The target is epoxyqueuosine reductase QueH, an enzyme that completes the synthesis of the tRNA nucleoside queuosine. The site considered here combines a helical face with an adjacent strand and nearby loops, and the binder is a nanobody.

Target sequence: MSDKELLPQKEHSTHKEHSTGNEPRTGFQRPVLTLPNQADKLLLHSCCAPCSGEVMEAITASGIQYTIFFYNPNIHPQREYLIRKEENMRFAEKQGIPFVDADYDSDNWFERAKGMEWEPERGIRCTLCFDMRFERTALYAHEHGFSVISSSLGISRWKNMQQINQCGVTAASRYPGMTYWDYNWRKGGGSARMIDISKRERFYQQEYCGCIYSLRDTNKHRKAQGRDIIRIGTLYYGDNAASDNDATADKDQGDRG

Starting nanobody: QVQLVESGGGLVQAGGSLRLSCAASGFTFELSSMAWFRRAPGKEREFVAAIRSALDRTYYTDSVKGRFTISRDHAKNTVSLQMNSLRPEDTAVYYCARQQFITPQFSVEDFDYWGQGTRVTVSA

Structure prediction before any mutation:
Amino acid sequence: MSDKELLPQKEHSTHKEHSTGNEPRTGFQRPVLTLPNQADKLLLHSCCAPCSGEVMEAITASGIQYTIFFYNPNIHPQREYLIRKEENMRFAEKQGIPFVDADYDSDNWFERAKGMEWEPERGIRCTLCFDMRFERTALYAHEHGFSVISSSLGISRWKNMQQINQCGVTAASRYPGMTYWDYNWRKGGGSARMIDISKRERFYQQEYCGCIYSLRDTNKHRKAQGRDIIRIGTLYYGDNAASDNDATADKDQGDRG
Amino acid sequence: QVQLVESGGGLVQAGGSLRLSCAASGFTFELSSMAWFRRAPGKEREFVAAIRSALDRTYYTDSVKGRFTISRDHAKNTVSLQMNSLRPEDTAVYYCARQQFITPQFSVEDFDYWGQGTRVTVSA
């Protein structure tokens, strides 16, 4: 219970018009943001739609020009990657924001992650995962004239914001004049608006961080709690997703990632 | 190594139909956004139709809406353009392309790989 964002869970409808702000969830005016170093455009790495919704709306409301950079080789299996990309892309399209559909690059992720299969969440494997994404973001920024980069990753409470920001600063430091913008996306009502936007847009809700090792650990935890394991695609495709996800690949070919 | 190969072009009478096909290889087809462009004699390439992501959302330029249908077959890695009610104005070389940079517009600069084209001639 780290903050007020958890409060509305008392009742099923404790959110009875939460966004209508008897308390100012709606009264949290978005701060007007400006980029560091008086830069005029931003390259924003995006991990998924629920995290990016508020970040994108805050940047847009501030009149900042930006482009989404979607590079997430860490999302497995490919079916989950496709779902997360499609949701993010359609929201960017709805908002009129340019979107870079970078390659999946999952083989490279697995090669670099060798030997880290049993590392705990938020440990060195997650550092590697953030490094890969921010290194590629910084490279694209350098090649395409962006001097400021940032990421939607830090809005998620399930992730270590300091770890993310350090990886971003490190990646940006490789290029003179480039800055990682470490704005705290959770503050100023950001976490609450993220939840509201996700409901409004009916975003696909992630059930695990993204990588196959996080999926394994999440399912182990669910099983210990007597919960069903995650079935890829069920929350997105409906009735047919389970049979598609039960394709023999997992049974006969080993894991997909 | 990315290859896009168009086929199905030819000569057809006005009011007739043709189906163009684009065979794709060298990339993960189901993850990519694809489009058809055309270039009429003496003109620049112009957008015709696009299909994006596994939801297969489709987009069309106004002059072809209701007459052309873009589709894809993920099992065969092909993108098709069904062209019905053809008009002499549809005469062009038709190109298949892969989109990397997604914007509300379909500018030539947003596409990183192109096929060699297939010729369509619609006679009056």

Numbering runs sequentially along each chain and follows no antibody scheme. Every structure and effect on binding here is a computed estimate, presumably sensible but never measured.

The target's helical face presents acidic E86 and E93 alongside hydrophobic L82 and M89, while its strand runs from F99 to D101. In the starting model, the binder's CDR1 and CDR2 loops meet the helix, and CDR3 lies along the strand. Each design is compared with the parent sequence, meaning the best one so far, and all substitutions are in the binder.

What happens when Y59→R puts a positive charge in CDR2?

Prediction: Affinity is lower. Binder Y59 hydrogen-bonds to target E93, and arginine might seem a natural partner for that acid. However, the variant cannot be placed reliably on the target. The rigid tyrosine ring may position its hydrogen-bond donor in a way that flexible arginine does not.

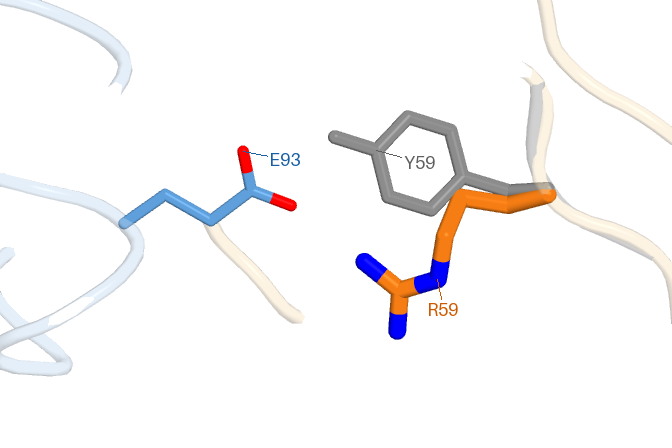
Y59→R is overlaid on the parent's pose near target E93, with the old side chain gray, the new one orange and target residues blue. The close-ups each come from a single predicted structure, whose polar contacts are dashed; a bond that most other predictions lack is treated as absent in the text.

How does S53→K + I102→V affect binding?

Prediction: Binding is reduced. In CDR2, S53 rests against target E86 and hydrogen-bonds to it. In CDR3, I102 lies against target M89 and F99 and pairs with the backbone of F99. The variant has no dependable binding geometry. Lysine could crowd the serine's place, or valine could cover less hydrophobic surface, but the two effects cannot be separated.

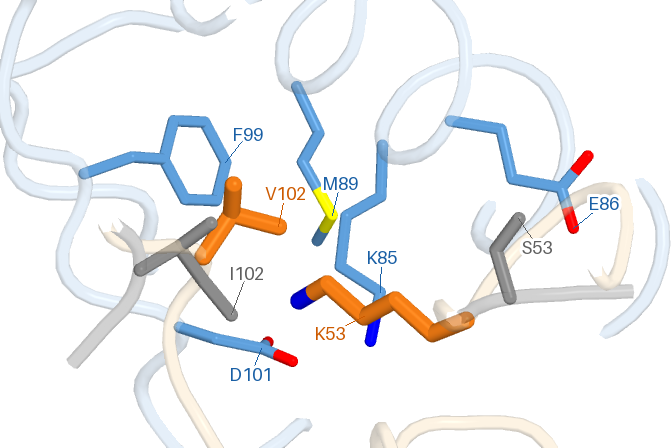
S53→K + I102→V is superimposed on the parent's pose, with target K85, E86, M89, F99 and D101.

What does an aromatic ring do in CDR2, with R52→Y?

Prediction: The effect is negative. Binder R52 forms a salt bridge with target E93, and with tyrosine there the model settles on no convincing complex. Tyrosine can donate a hydrogen bond but carries no charge, so lost attraction to the acid is a plausible cause.

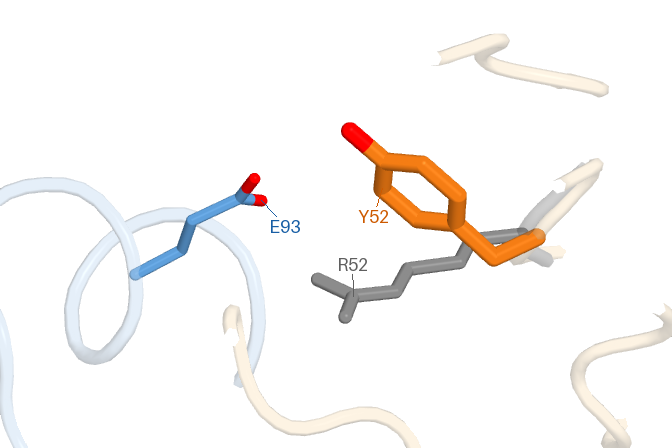
R52→Y is laid onto the parent's pose beside target E93.

Suppose we return to binder position 59 with Y59→P?

Prediction: This design has lower affinity. Proline cannot reproduce the tyrosine's hydrogen bond to target E93, and it may also distort the backbone. The variant's placement is uncertain, so there are no new contacts to interpret.

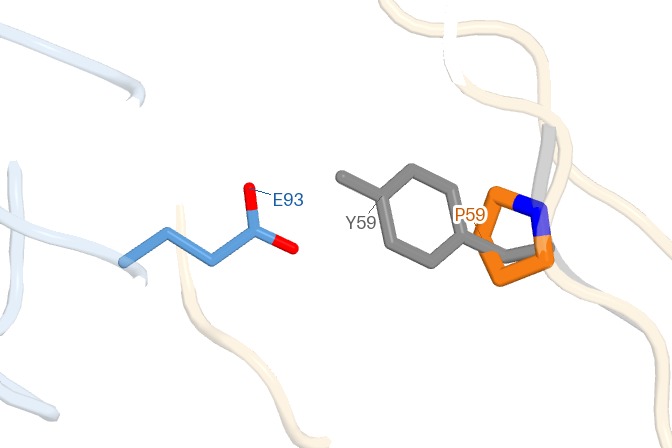
Y59→P appears on the parent's pose with target E93.

What follows from S53→H + T103→I?

Prediction: Reduced binding is expected. The pair replaces the serine that bonds to target E86 and the CDR3 threonine that leans on target P98, and no reliable arrangement emerges. Both designs that enlarge binder S53 fare worse, which suggests limited room, although each carries a second substitution that could be responsible.

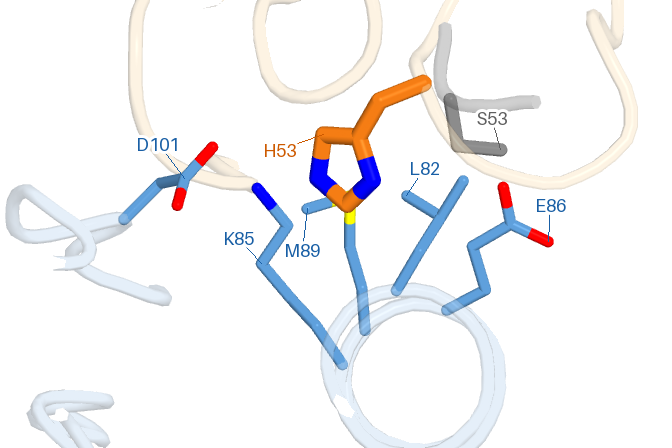
S53→H is overlaid on the parent's pose among target L82, K85, E86, M89 and D101.

What if F101→I exchanges a CDR3 ring for a branched side chain?

Prediction: Affinity is much higher, and this design becomes the parent sequence. Binder F101 sits against target P98 and V100, whereas I101 only grazes target P98, F99, V100 and Y140. These lighter contacts do not explain so large a gain. One possibility is that isoleucine, which is smaller and favors an extended backbone, helps its binder neighbors Q100 and I102 pair with the target strand.

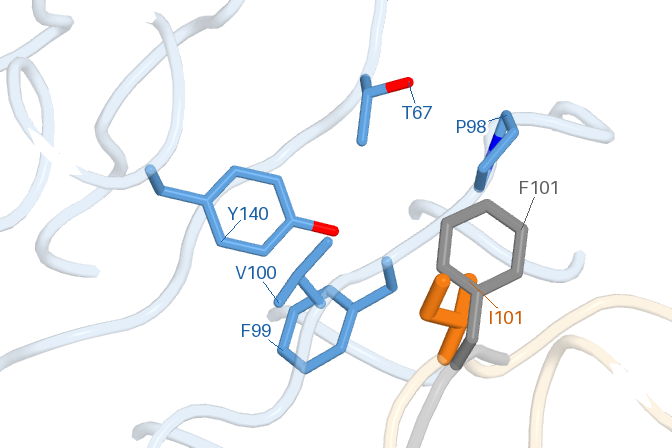
F101→I is shown with target T67, P98, F99, V100 and Y140.

With I101 in place, how does R98→H at the base of CDR3 fare?

Prediction: The effect is strongly negative. In the parent, binder R98 makes a salt bridge to D103, in the loop following the target strand. Histidine is shorter and mostly neutral, so it probably cannot maintain that pairing. The variant finds no trustworthy position on the target.

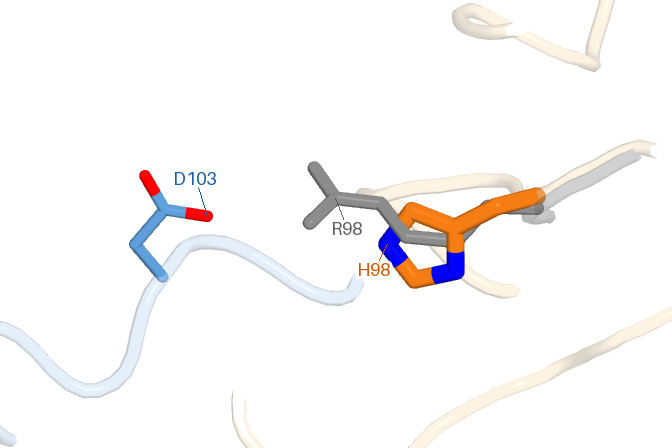
R98→H is superimposed on the parent's pose near target D103.

What comes of making two hydrophobic positions polar, with L55→D + I102→N?

Prediction: Binding is greatly reduced. In this parent, binder L55 rests on target E86, and binder I102 covers target M89 and F99. The new complex is too uncertain to inspect. Aspartate may be repelled by the glutamate, and asparagine seems poorly matched to the hydrophobic patch, so either or both could account for the loss.

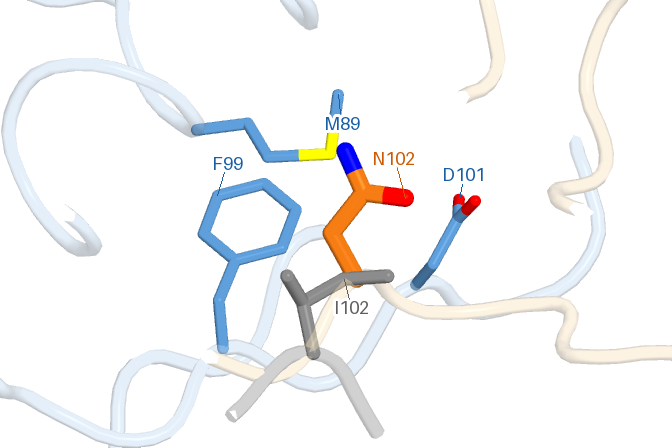
I102→N is laid onto the parent's pose with target M89, F99 and D101.

How does the interface respond to a small hydrophobic residue, R52→V?

Prediction: Affinity comes out lower. The binder's arginine now lies along target M89 as well as bridging to target E93. Valine keeps only a glancing contact with M89, apparently lacking both the reach and the charge to engage the acid.

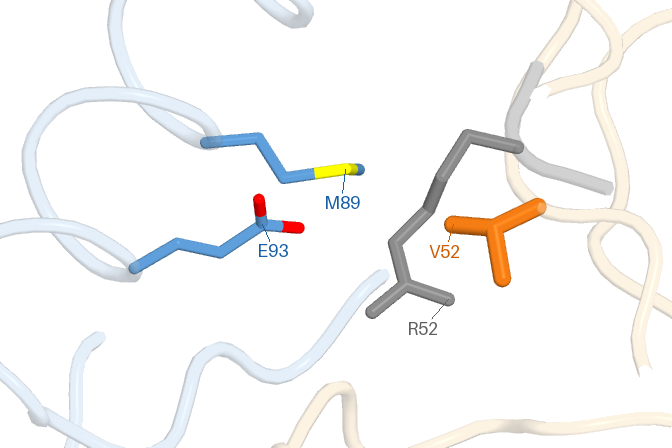
R52→V is drawn beside target M89 and E93.

And what about lysine at the same position, R52→K?

Prediction: Binding is essentially unchanged, and the parent sequence keeps R52. Lysine only brushes target M89 and E93, with no steady salt bridge. Set beside the tyrosine and valine results, this suggests that a positive charge near the acidic helix matters more than one exact pairing.

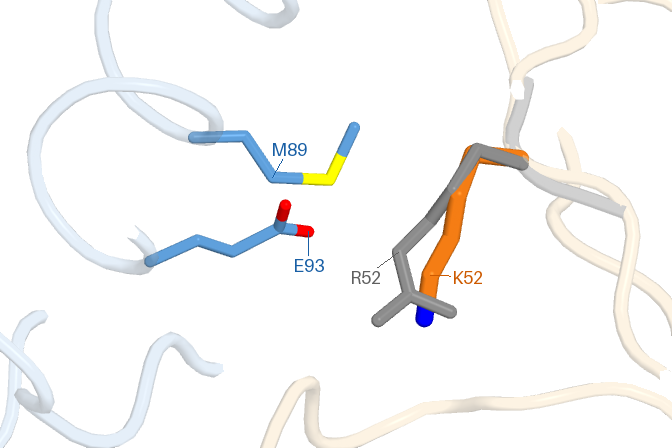
R52→K is shown with target M89 and E93.

Where does E30→S + R52→I leave the design?

Prediction: The effect on binding is negative. In CDR1, E30 hydrogen-bonds to target Q78, which serine scarcely reaches. Isoleucine at binder position 52 gives up the salt bridge and makes only faint contact with target M89 and E93. The result fits a preference for positive charge there, though the CDR1 change may contribute.

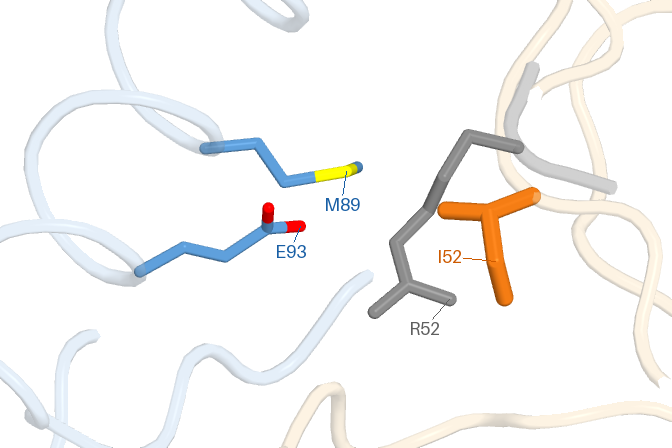
R52→I appears next to target M89 and E93.

What is the effect of R52→T + Q100→I?

Prediction: Affinity is far lower. The binder's threonine loses the arginine's contacts with target M89 and E93 and just skims target E86. At binder position 100, isoleucine preserves the backbone hydrogen bond with target D101. The visible loss is therefore in CDR2, but neither substitution is tested alone, and an intact backbone bond does not show that isoleucine is harmless.

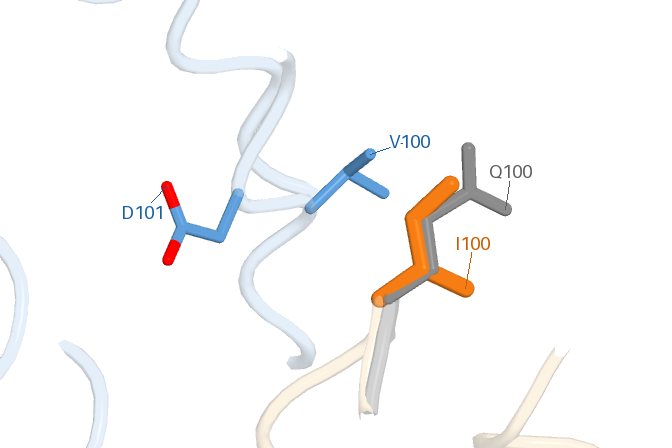
Q100→I is drawn with target V100 and D101.

What does a larger side chain do in CDR1, with S32→Y?

Prediction: Binding is improved, and Y32 joins I101 in the parent sequence. Binder S32 has no consistent contact with the target, while tyrosine reaches far enough to touch target D101 and D103 lightly. The added reach may help, although such slight contacts offer only a partial explanation.

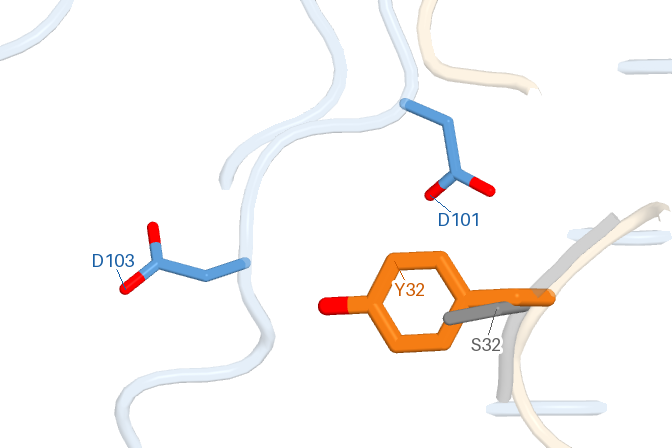
S32→Y is shown near target D101 and D103.

What happens when Y32→K + L55→R replaces that tyrosine and a CDR2 leucine?

Prediction: The effect is positive, and both substitutions are carried forward. Binder K32 turns the tyrosine's light contacts into a salt bridge with target D103 and a hydrogen bond to the backbone of target D101. Binder L55 lies against target E86, Y236 and Y237, whereas R55 concentrates on Y236, resting on it and hydrogen-bonding to both its side chain and its backbone. Meanwhile, binder R52 loses its packing against target M89. Long, positive hydrogen-bond donors plausibly suit this acidic surface, but the gain belongs to the pair.

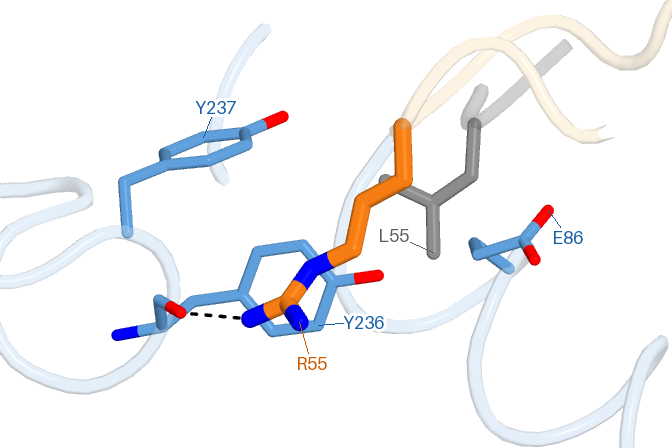
L55→R is drawn among target E86, Y236 and Y237.

How does extra bulk against the helix, A54→L, change things?

Prediction: Affinity stays about the same, so the parent sequence retains alanine. Binder A54 already nestles against target L82 and E86. Leucine keeps those contacts and adds target I83 and Y236. Perhaps the cost of accommodating it offsets the extra packing; the contacts alone do not say.

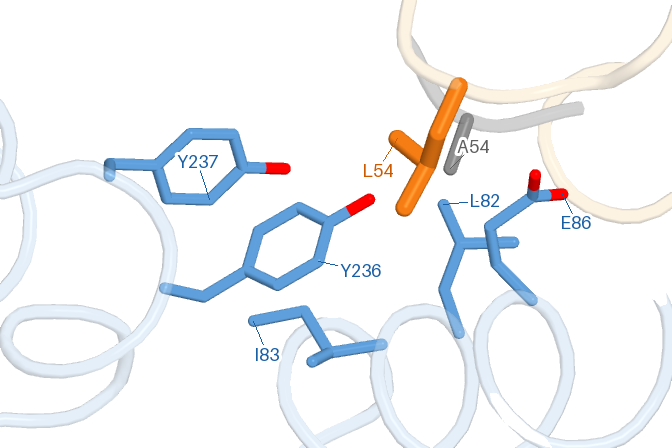
A54→L appears with target L82, I83, E86, Y236 and Y237.

The best design overall carries S32→K + L55→R + F101→I relative to the start. Its predicted binding is greatly improved, and its interface is modelled with confidence.

Final nanobody: QVQLVESGGGLVQAGGSLRLSCAASGFTFELKSMAWFRRAPGKEREFVAAIRSARDRTYYTDSVKGRFTISRDHAKNTVSLQMNSLRPEDTAVYYCARQQIITPQFSVEDFDYWGQGTRVTVSA

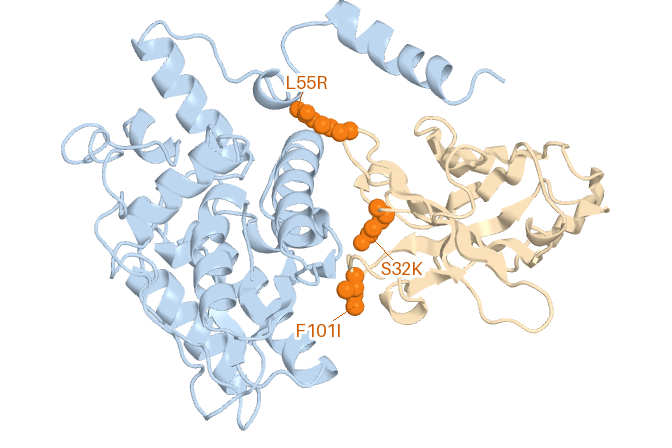
The whole final complex shows the target in pale blue and the binder in pale orange, with the side chains from S32→K + L55→R + F101→I as orange spheres.

What, then, does this target want from a binder? The predictions favor positive charges and hydrogen-bond donors facing its acidic helix. In CDR2, that means arginine or lysine at 52 and tyrosine at 59 near target E93, with binder R57, never varied, bridging target E86 and E93. Alanine suffices at binder position 54. Binder K32 and R55 are favored together, reaching target D103 and Y236 respectively. In CDR1, E30 bonds to target Q78, and the untested hydrophobic L31 sits among target Q78, Y81, L82 and Y104.

Along the target strand, the models favor backbone pairing through binder Q100 and I102, with isoleucine rather than phenylalanine between them and the I102 side chain covering target M89 and F99. They argue against neutral residues at binder position 52, histidine at 98, and arginine or proline at 59. Less certainly, because the evidence comes from paired substitutions, they also discourage bulk at binder position 53, an acid at 55, and a smaller or polar side chain at 102.